# Tuning a nanobody against a Mut7-C domain-containing protein

The target is a ubiquitin Mut7-C domain-containing protein from Chloroflexota, possibly a single domain of it. Its binding site comprises a strand, the neighboring loops and one face of a helix.

Target sequence: MKIYLGGHLNFYHPQKGNWLAVELESPARLTEILQAAGIPLGEVHLVVINGEQVDLQEAMISAEAEVKLYPAVGGGK

Starting nanobody: EVQLQASGGGLVQPGGSLRLSCAASGIIYSLNLMSWYRQAPGKQREVVATILSDGSTSYQDSVEGRFTISRDMAKNTVYLQMNSLKPEDTAVYFCNALVYSGVLKQYWGQGTQVTVSS

Folding the sequences together gives this model.
């Protein structure tokens, strides 16, 4: 499966791509996937799984899931 | 391919201690994250403790202060020290690794039974 890294989240991708490739044998907690990939949880504002918004802290990801992540909307500091 | 071997489970009285080990072997490029999960009968598998490659740790609220996850980098082994064990800690414990080498790939070890008898 692949996880879409919207906005500036792709900066944290190890290869700077917009899609993090993930191979799962069984469902995994999204927070652990992101931590393993080096993506700070605090940078993720919106989590969309199979077209539905879900809570980041509650998300379990299966090998068939369609996952998109977006940062907070905003300008400067 | 990475293989994980978990051990150290057993039967213990309430208030007792156990130390679980998870040894990683095979072609290992980077162990980005290792964690312990547990599954009690009739319940969903849940994360218990996590350790990242930078040494940072996190714990489930119910075990924080009682369980300690640690790592031996030279042996590619992760430990879970479980103190002040309670009957509700009874479960099959699984180790999990997330390894990055262009793709983030998940590996699971075999379960090891922990039983805390009252």
């Amino acid at each position: 499966m692949k996880i879409y890294l919207g906005g500036h989240l792709n900066f944290y991708h190890p290869q700077k791509g917009n899609w993090l490739a993930v191979e799962l044998e069984s469902p995994a907690r999204l927070t652990e996937i992101l931590q393993a990939a080096g993506i700070p949880l605090g940078e993720v504002h919106l989590v969309v799984i199979n077209g539905e918004q879900v809570d980041l802290q509650e998300a379990m990801i299966s090998a068939e899931a369609e996952v998109k992540l977006y940062p907070a909307v905003g300008g400067g500091k | 391919e990475v293989q994980l071997q978990a051990s150290g489970g057993g039967l213990v009285q309430p208030g007792g201690s156990l130390r679980l080990s998870c040894a990683a072997s095979g072609i290992i490029y980077s162990l980005n994250l290792m964690s312990w999960y547990r599954q009690a009968p009739g319940k969903q598998r849940e994360v218990v403790a996590t350790i990242l490659s930078d040494g940072s740790t996190s714990y489930q609220d119910s075990v924080e202060g009682r369980f300690t996850i640690s790592r031996d980098m030279a042996k590619n082994t992760v430990y879970l020290q479980m103190n002040s064990l309670k009957p509700e800690d009874t479960a099959v414990y699984f180790c999990n690794a997330l390894v990055y080498s262009g793709v983030l790939k998940q590996y699971w070890g075999q379960g090891t039974q922990v039983t805390v008898s009252s």

Residues are numbered sequentially along each chain, not by an antibody convention, and belong to the nanobody unless labelled as the target's. Each variant is made from and compared with the template, the best design so far. All structures and binding outcomes here are computed, not measured.

## Variant 1

Ser56→Gly in CDR2, with Leu98→Tyr and Val99→Ile in CDR3, is predicted to boost binding greatly. Leu98 rests against target Glu32 and Ala36 on the helix. Tyrosine keeps that packing and adds a hydrogen bond to the glutamate, while Thr50 loses its own. A ring tipped with a hydroxyl plausibly suits a small alanine beside a carboxylate. Positions 56 and 99 make no steady contact, but their contribution cannot be separated. This variant becomes the template.

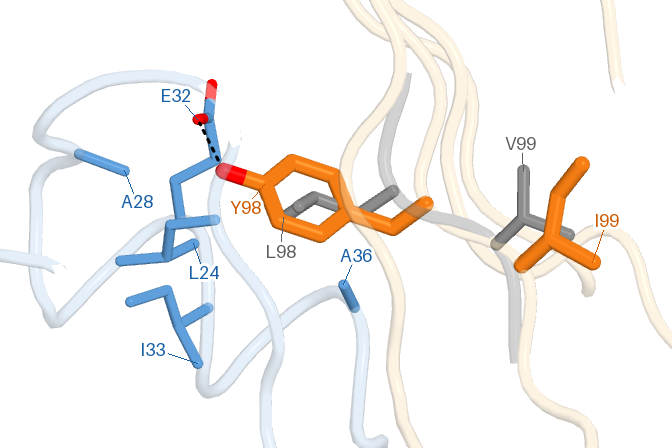
Leu98→Tyr and Val99→Ile near target Glu32 and Ala36, with old side chains gray, new ones orange and target residues blue. Dashes in these pictures mark polar contacts in a single prediction; the discussion ignores those that don't recur across predictions.

## Variant 2

With Asn32→Tyr, Leu33→Tyr and Ser35→Leu in CDR1 and Tyr107→Phe in CDR3, the design underperforms in silico. Asn32 hydrogen-bonds to the backbone of target Ala36, whereas Tyr32 has no lasting contact. Tyr33 gains a hydrogen bond to target Gln35 but leaves target Glu32, which Leu35 now packs against. These gains apparently fail to offset the losses.

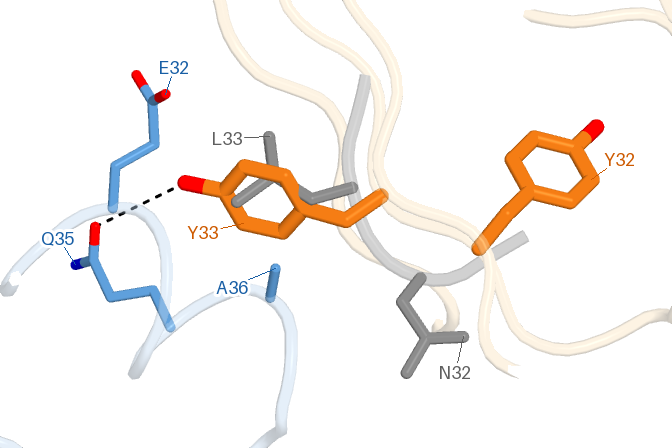
Leu33→Tyr and Asn32→Tyr beside target Glu32, Gln35 and Ala36.

## Variant 3

The CDR3 changes Tyr98→Met, Leu104→His and Gln106→Pro are strongly disfavored by the calculation, and no reliable complex emerges. In the template, Leu104 pairs its backbone with target Ala21 and Glu23, and Gln106 continues the pairing at target Glu23. Proline lacks an amide hydrogen and may disrupt this arrangement, while methionine cannot replace tyrosine's hydroxyl.

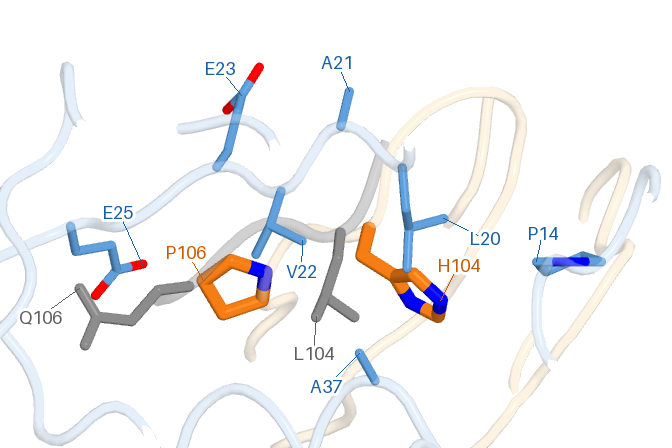
Leu104→His and Gln106→Pro along target Leu20 to Glu23.

## Variant 4

Combining Ser35→Ala, Tyr98→Phe, Leu104→Phe and Lys105→Thr is predicted to diminish binding sharply. Phe98 loses target Glu32 and settles against target Leu24, Ile33 and Ala36. Phe104 keeps its backbone pairing and extends its packing to target Pro14 and Leu20. Extra nonpolar contact is thus no guarantee of improvement, and the missing hydroxyl at 98 is one possible cost.

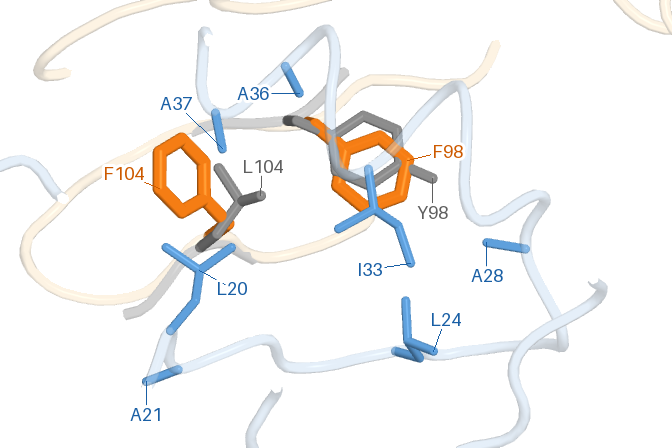
Leu104→Phe and Tyr98→Phe among target Leu20, Leu24, Ile33 and Ala36.

## Variant 5

Asn32→Arg, Tyr98→Val, Leu104→Gly and Tyr107→Arg together underperform badly in silico, leaving the binding mode uncertain. Glycine removes the side chain that covers target Ala36 and Ala37, and valine cannot hydrogen-bond to target Glu32 as tyrosine does. CDR3 probably loses its hold on the helix, though no single change can be blamed.

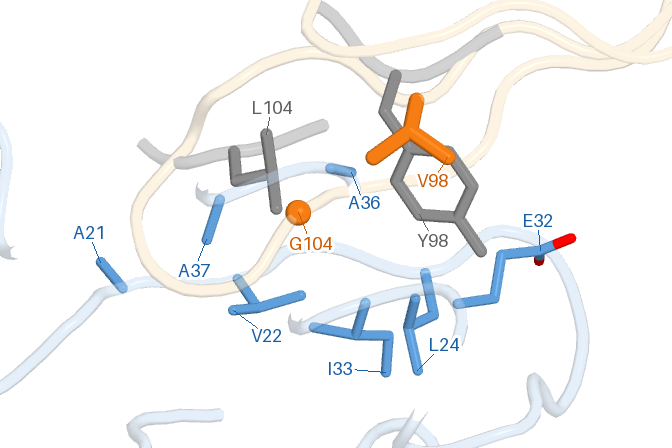
Leu104→Gly and Tyr98→Val overlaid on the template's pose, near target Glu32, Ala36 and Ala37.

## Variant 6

Ser30→Gly, Ser53→Gly, Thr57→Ile and Lys105→Arg leave predicted binding about the same. Arg105 keeps lysine's packing against target Glu23 and adds a salt bridge, while the other positions make no steady contact. The charge pairing brings no evident net benefit here, and the template is retained.

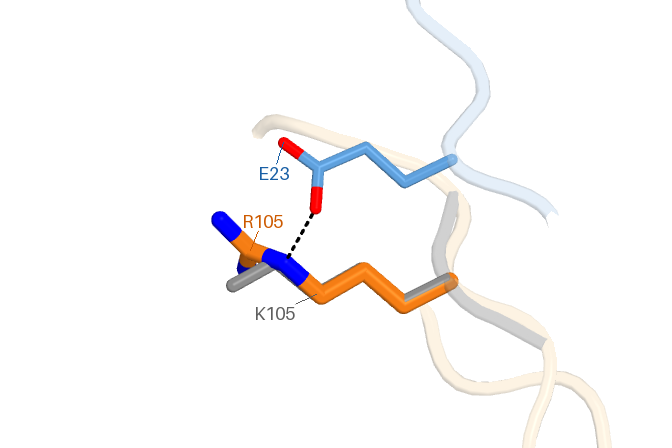
Lys105→Arg beside target Glu23.

## Variant 7

The calculation disfavors the combination of Gly56→Ser, Tyr98→Leu and Lys105→Arg. Arg105 again pairs with target Glu23, but Leu98 packs on the helix without hydrogen-bonding to target Glu32. Since Arg105 is tolerated in variant 6 and position 56 makes no steady contact, losing tyrosine is the likeliest cause.

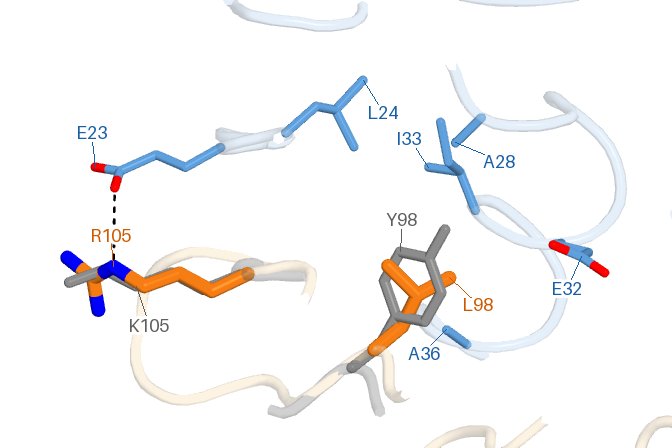
Tyr98→Leu and Lys105→Arg with target Glu23, Glu32 and Ala36.

## Variant 8

A variant carrying Asn32→Thr, Leu33→Asp, Tyr100→His and Val103→Gly falls far short of the template in silico and cannot be placed with confidence. Aspartate puts a negative charge where leucine touches target Glu32, inviting repulsion. Glycine gives up valine's packing along target Ala21 to Glu23, another plausible cost.

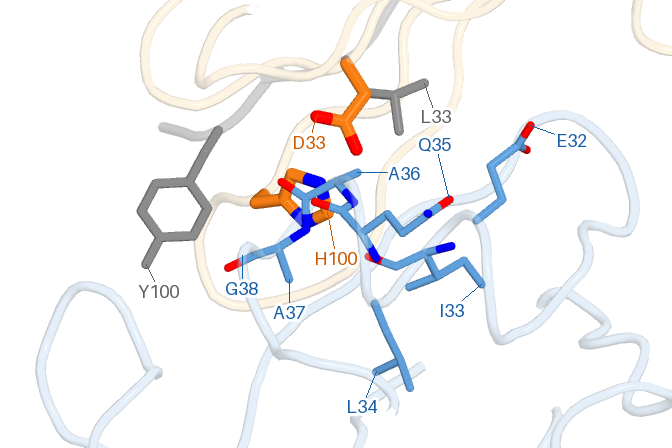
Leu33→Asp and Tyr100→His overlaid on the template's pose, near target Glu32 to Gly38.

## Variant 9

Asn32→Asp, Leu33→Gly and Lys105→Arg are predicted to diminish binding severely, with no dependable model of the complex. Suspicion falls on CDR1, since Arg105 is tolerated in variant 6. Aspartate lacks asparagine's side-chain hydrogen-bond donor, and glycine cannot cover target Glu32, Gln35 and Ala36 as leucine does.

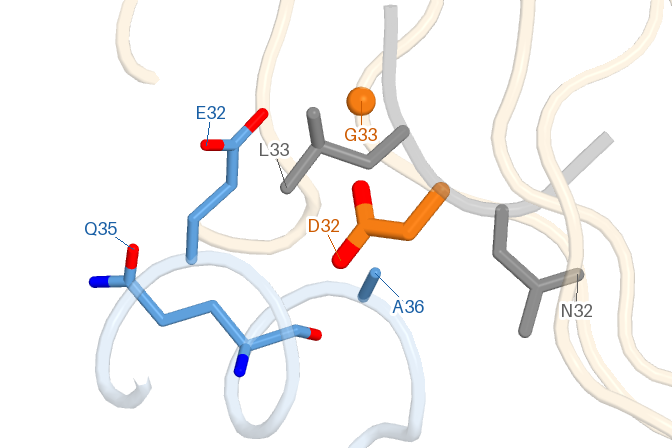
Asn32→Asp and Leu33→Gly beside target Glu32, Gln35 and Ala36.

## Variant 10

Asn32→Leu, Ser35→Arg, Tyr98→Thr and Tyr100→Asn are heavily disfavored by the calculation, which finds no convincing pose. The template's tyrosines lie against the helix and target Pro14. Their short polar replacements probably cannot fill that space, and threonine's hydroxyl may not reach target Glu32.

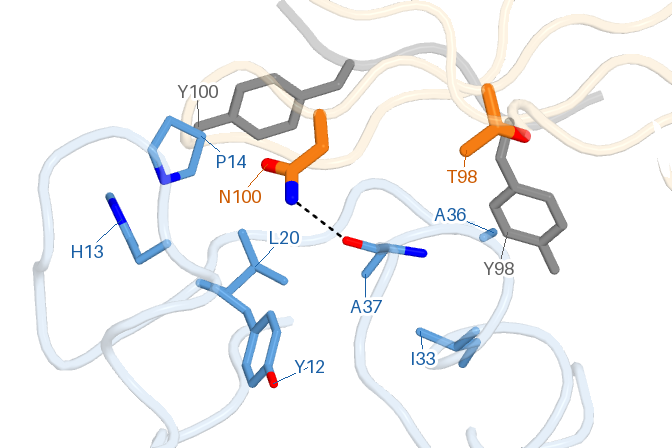
Tyr100→Asn and Tyr98→Thr near target Pro14, Ile33 and Ala36.

## Variant 11

With Leu52→Tyr, Val103→Leu, Lys105→Leu and Gln106→Lys, the nanobody underperforms by a wide margin in silico. The first three positions keep their packing partners. Lys106, however, only grazes target Glu32, abandoning glutamine's contacts with target Glu23, Leu24, Glu25 and Ser26. Framework Tyr37 also loses its hydrogen bond to target Glu32. The loss of these polar anchors likely matters most.

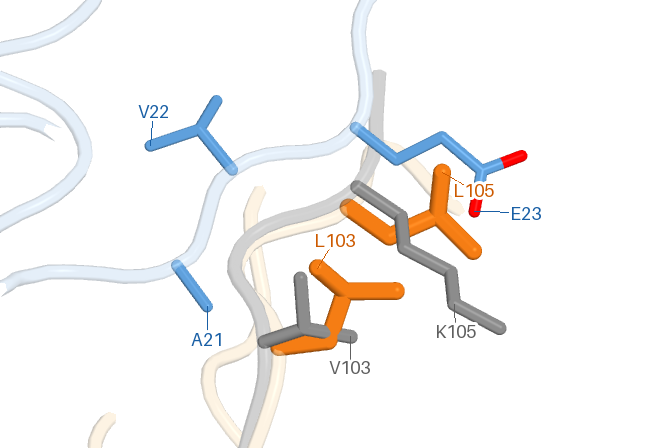
Val103→Leu and Lys105→Leu along target Ala21, Val22 and Glu23.

## Variant 12

Tyr29→Asp, Leu31→Phe, Thr57→Ile and Lys105→Arg outperform the template in silico. The only new contact is the salt bridge from Arg105 to target Glu23, which also forms in variant 6 without a net gain. The contacts therefore do not explain the improvement, although positions 29 and 31 might influence the shape of CDR1. All four changes enter the template.

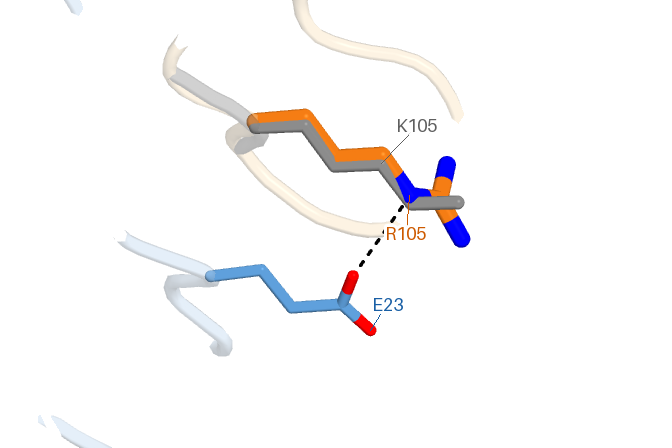
Lys105→Arg next to target Glu23.

## Variant 13

The set Asn32→Leu, Tyr98→Trp, Val103→Pro and Tyr107→Trp is predicted to diminish binding greatly, and the complex is poorly defined. Tryptophan at 98 is bulkier than tyrosine and lacks its hydroxyl. Proline may distort the segment that lies along the target strand, and leucine cannot make asparagine's hydrogen bond.

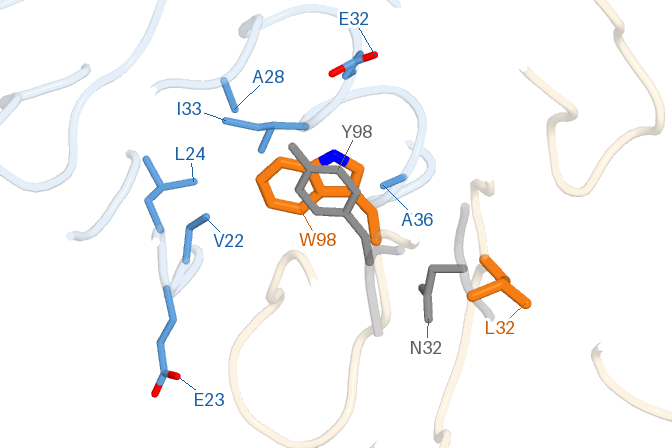
Tyr98→Trp and Asn32→Leu near target Leu24, Glu32 and Ala36.

## Variant 14

Ile28→Thr, Asn32→Arg, Ser53→Gly and Asp54→Thr are favored by the calculation. Arg32 gives up the hydrogen bond to target Ala36 but packs against both that residue and target Pro14, so its length may help it span helix and loop. Framework Trp108 gains a backbone hydrogen bond to target Glu25. The other changed positions make no steady contact, yet may contribute. This becomes the template, which suggests that Arg32 is not itself the obstacle in variant 5.

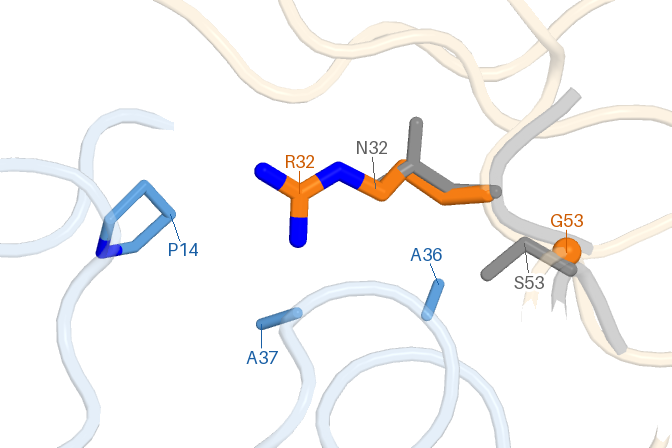
Asn32→Arg and Ser53→Gly, shown with target Pro14, Ala36 and Ala37.

## Variant 15

Changing CDR3 by Asn96→Arg, Tyr100→Asn and Gly102→Gln makes the design underperform markedly in silico. Arg96 turns a marginal contact into a salt bridge with target Glu32 and a hydrogen bond to target Ser26. Asn100, however, only brushes target Pro14, and Gln102 loses glycine's light contacts. Losing the ring against proline, or glycine's flexibility, may outweigh the polar gains.

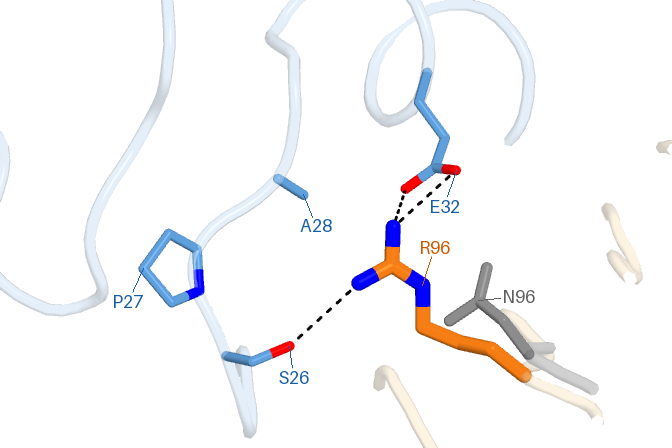
Asn96→Arg near target Ser26 and Glu32.

## Variant 16

The calculation strongly disfavors Arg32→Trp, Leu33→Trp and Val103→Ile, and gives no trustworthy pose. The template's arginine and leucine both lie against target Ala36. Adjacent rigid indole rings may be too bulky for this surface, although the change at 103 remains a possible contributor.

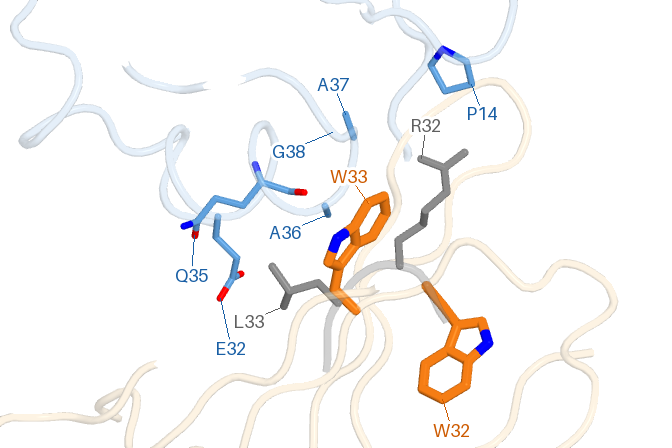
Leu33→Trp and Arg32→Trp overlaid on the template's pose, near target Pro14, Gln35 and Ala36.

## Variant 17

Leu52→Gly, Leu104→Ile and Gln106→Glu are predicted to diminish binding drastically, and the nanobody's placement becomes unclear. Glycine removes the side chain that meets target Gln35, and isoleucine's branching may fit poorly against the helix. Glutamate lacks glutamine's side-chain donor and brings negative charge toward target Glu23 and Glu25.

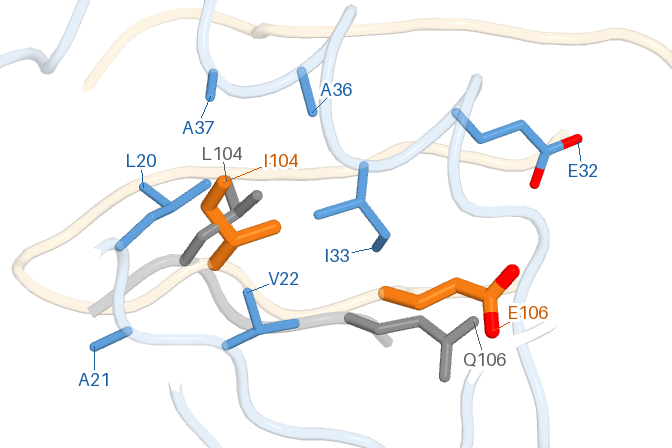
Leu104→Ile and Gln106→Glu near target Val22, Glu32 and Ala36.

## Variant 18

Together, Arg32→Met, Asn96→Tyr, Gly102→His and Arg105→Lys substantially underperform in silico. Tyr96 gains a hydrogen bond to target Glu32, and Lys105 preserves the salt bridge. But Met32 no longer reaches target Pro14, and Leu33 loses target Glu32 and Gln35. As in variant 15, enlarging positions 96 and 102 accompanies a large predicted loss, possibly through crowding.

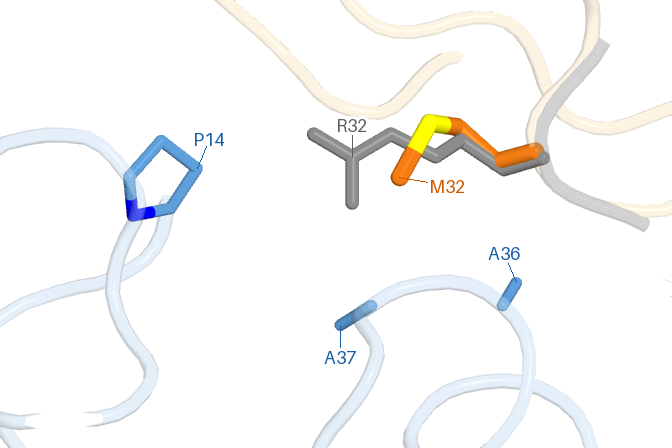
Arg32→Met near target Pro14, Ala36 and Ala37.

## Variant 19

Restoring starting residues through Thr28→Ile, Arg32→Asn, Gly56→Ser and Tyr98→Leu is strongly disfavored by the calculation. Asn32 regains its hydrogen bond but loses target Pro14. Leu98 cannot hydrogen-bond to target Glu32, and a new bond from Ser35 apparently does not compensate. The result supports Arg32 and Tyr98 without isolating either.

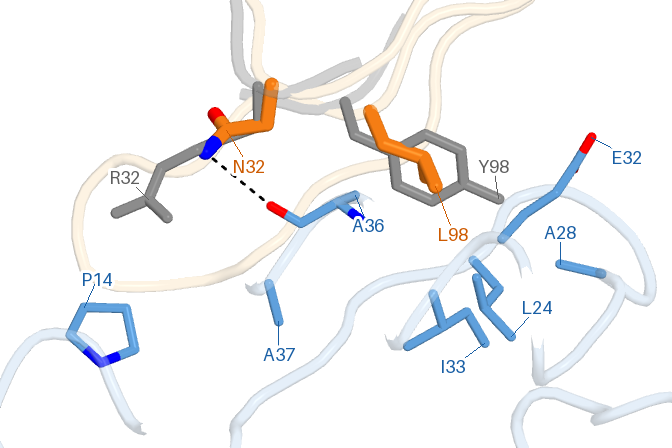
Tyr98→Leu and Arg32→Asn with target Pro14, Glu32 and Ala36.

## The final design and what the target wants

The best design is variant 14, which also carries the changes from variants 1 and 12. It far outperforms the starting nanobody in silico, and its interface is modelled with confidence.

Final sequence: EVQLQASGGGLVQPGGSLRLSCAASGITDSFRLMSWYRQAPGKQREVVATILGTGGISYQDSVEGRFTISRDMAKNTVYLQMNSLKPEDTAVYFCNAYIYSGVLRQYWGQGTQVTVSS

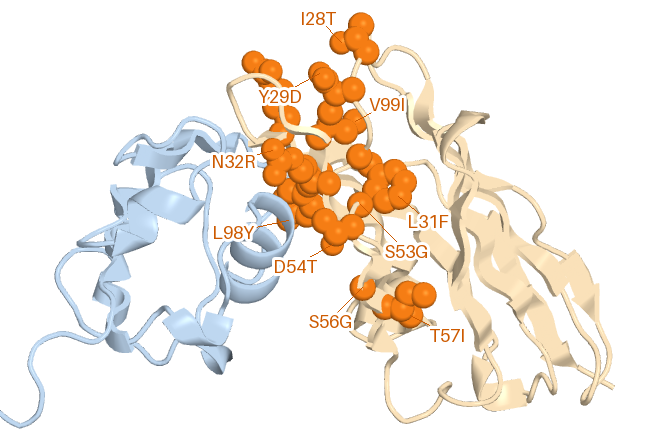
The final complex, with the target pale blue, the nanobody pale orange and side chains that differ from the start as orange spheres.

Along the target strand, the predictions favor a CDR3 that pairs backbone to backbone. Val103 and Leu104 supply medium-sized nonpolar packing, and the neutral amide of Gln106 bonds to the loop beyond, beside framework Trp108. A basic residue at 105 complements target Glu23, though the salt bridge alone is not a demonstrated gain.

At the helix, they favor tyrosine at 98, which combines packing with a hydrogen bond to target Glu32, supported by Tyr37. Leucines at 33 and 52 cover the helix surface, while the long Arg32 and aromatic Tyr100 reach target Pro14.

The predictions disfavor proline in the paired segment, glycine at packing positions, acidic residues near the target's glutamates, large rings at 32 and 33, and enlargement at 96 and 102. Because every variant combines several changes, these preferences remain inferences about individual positions.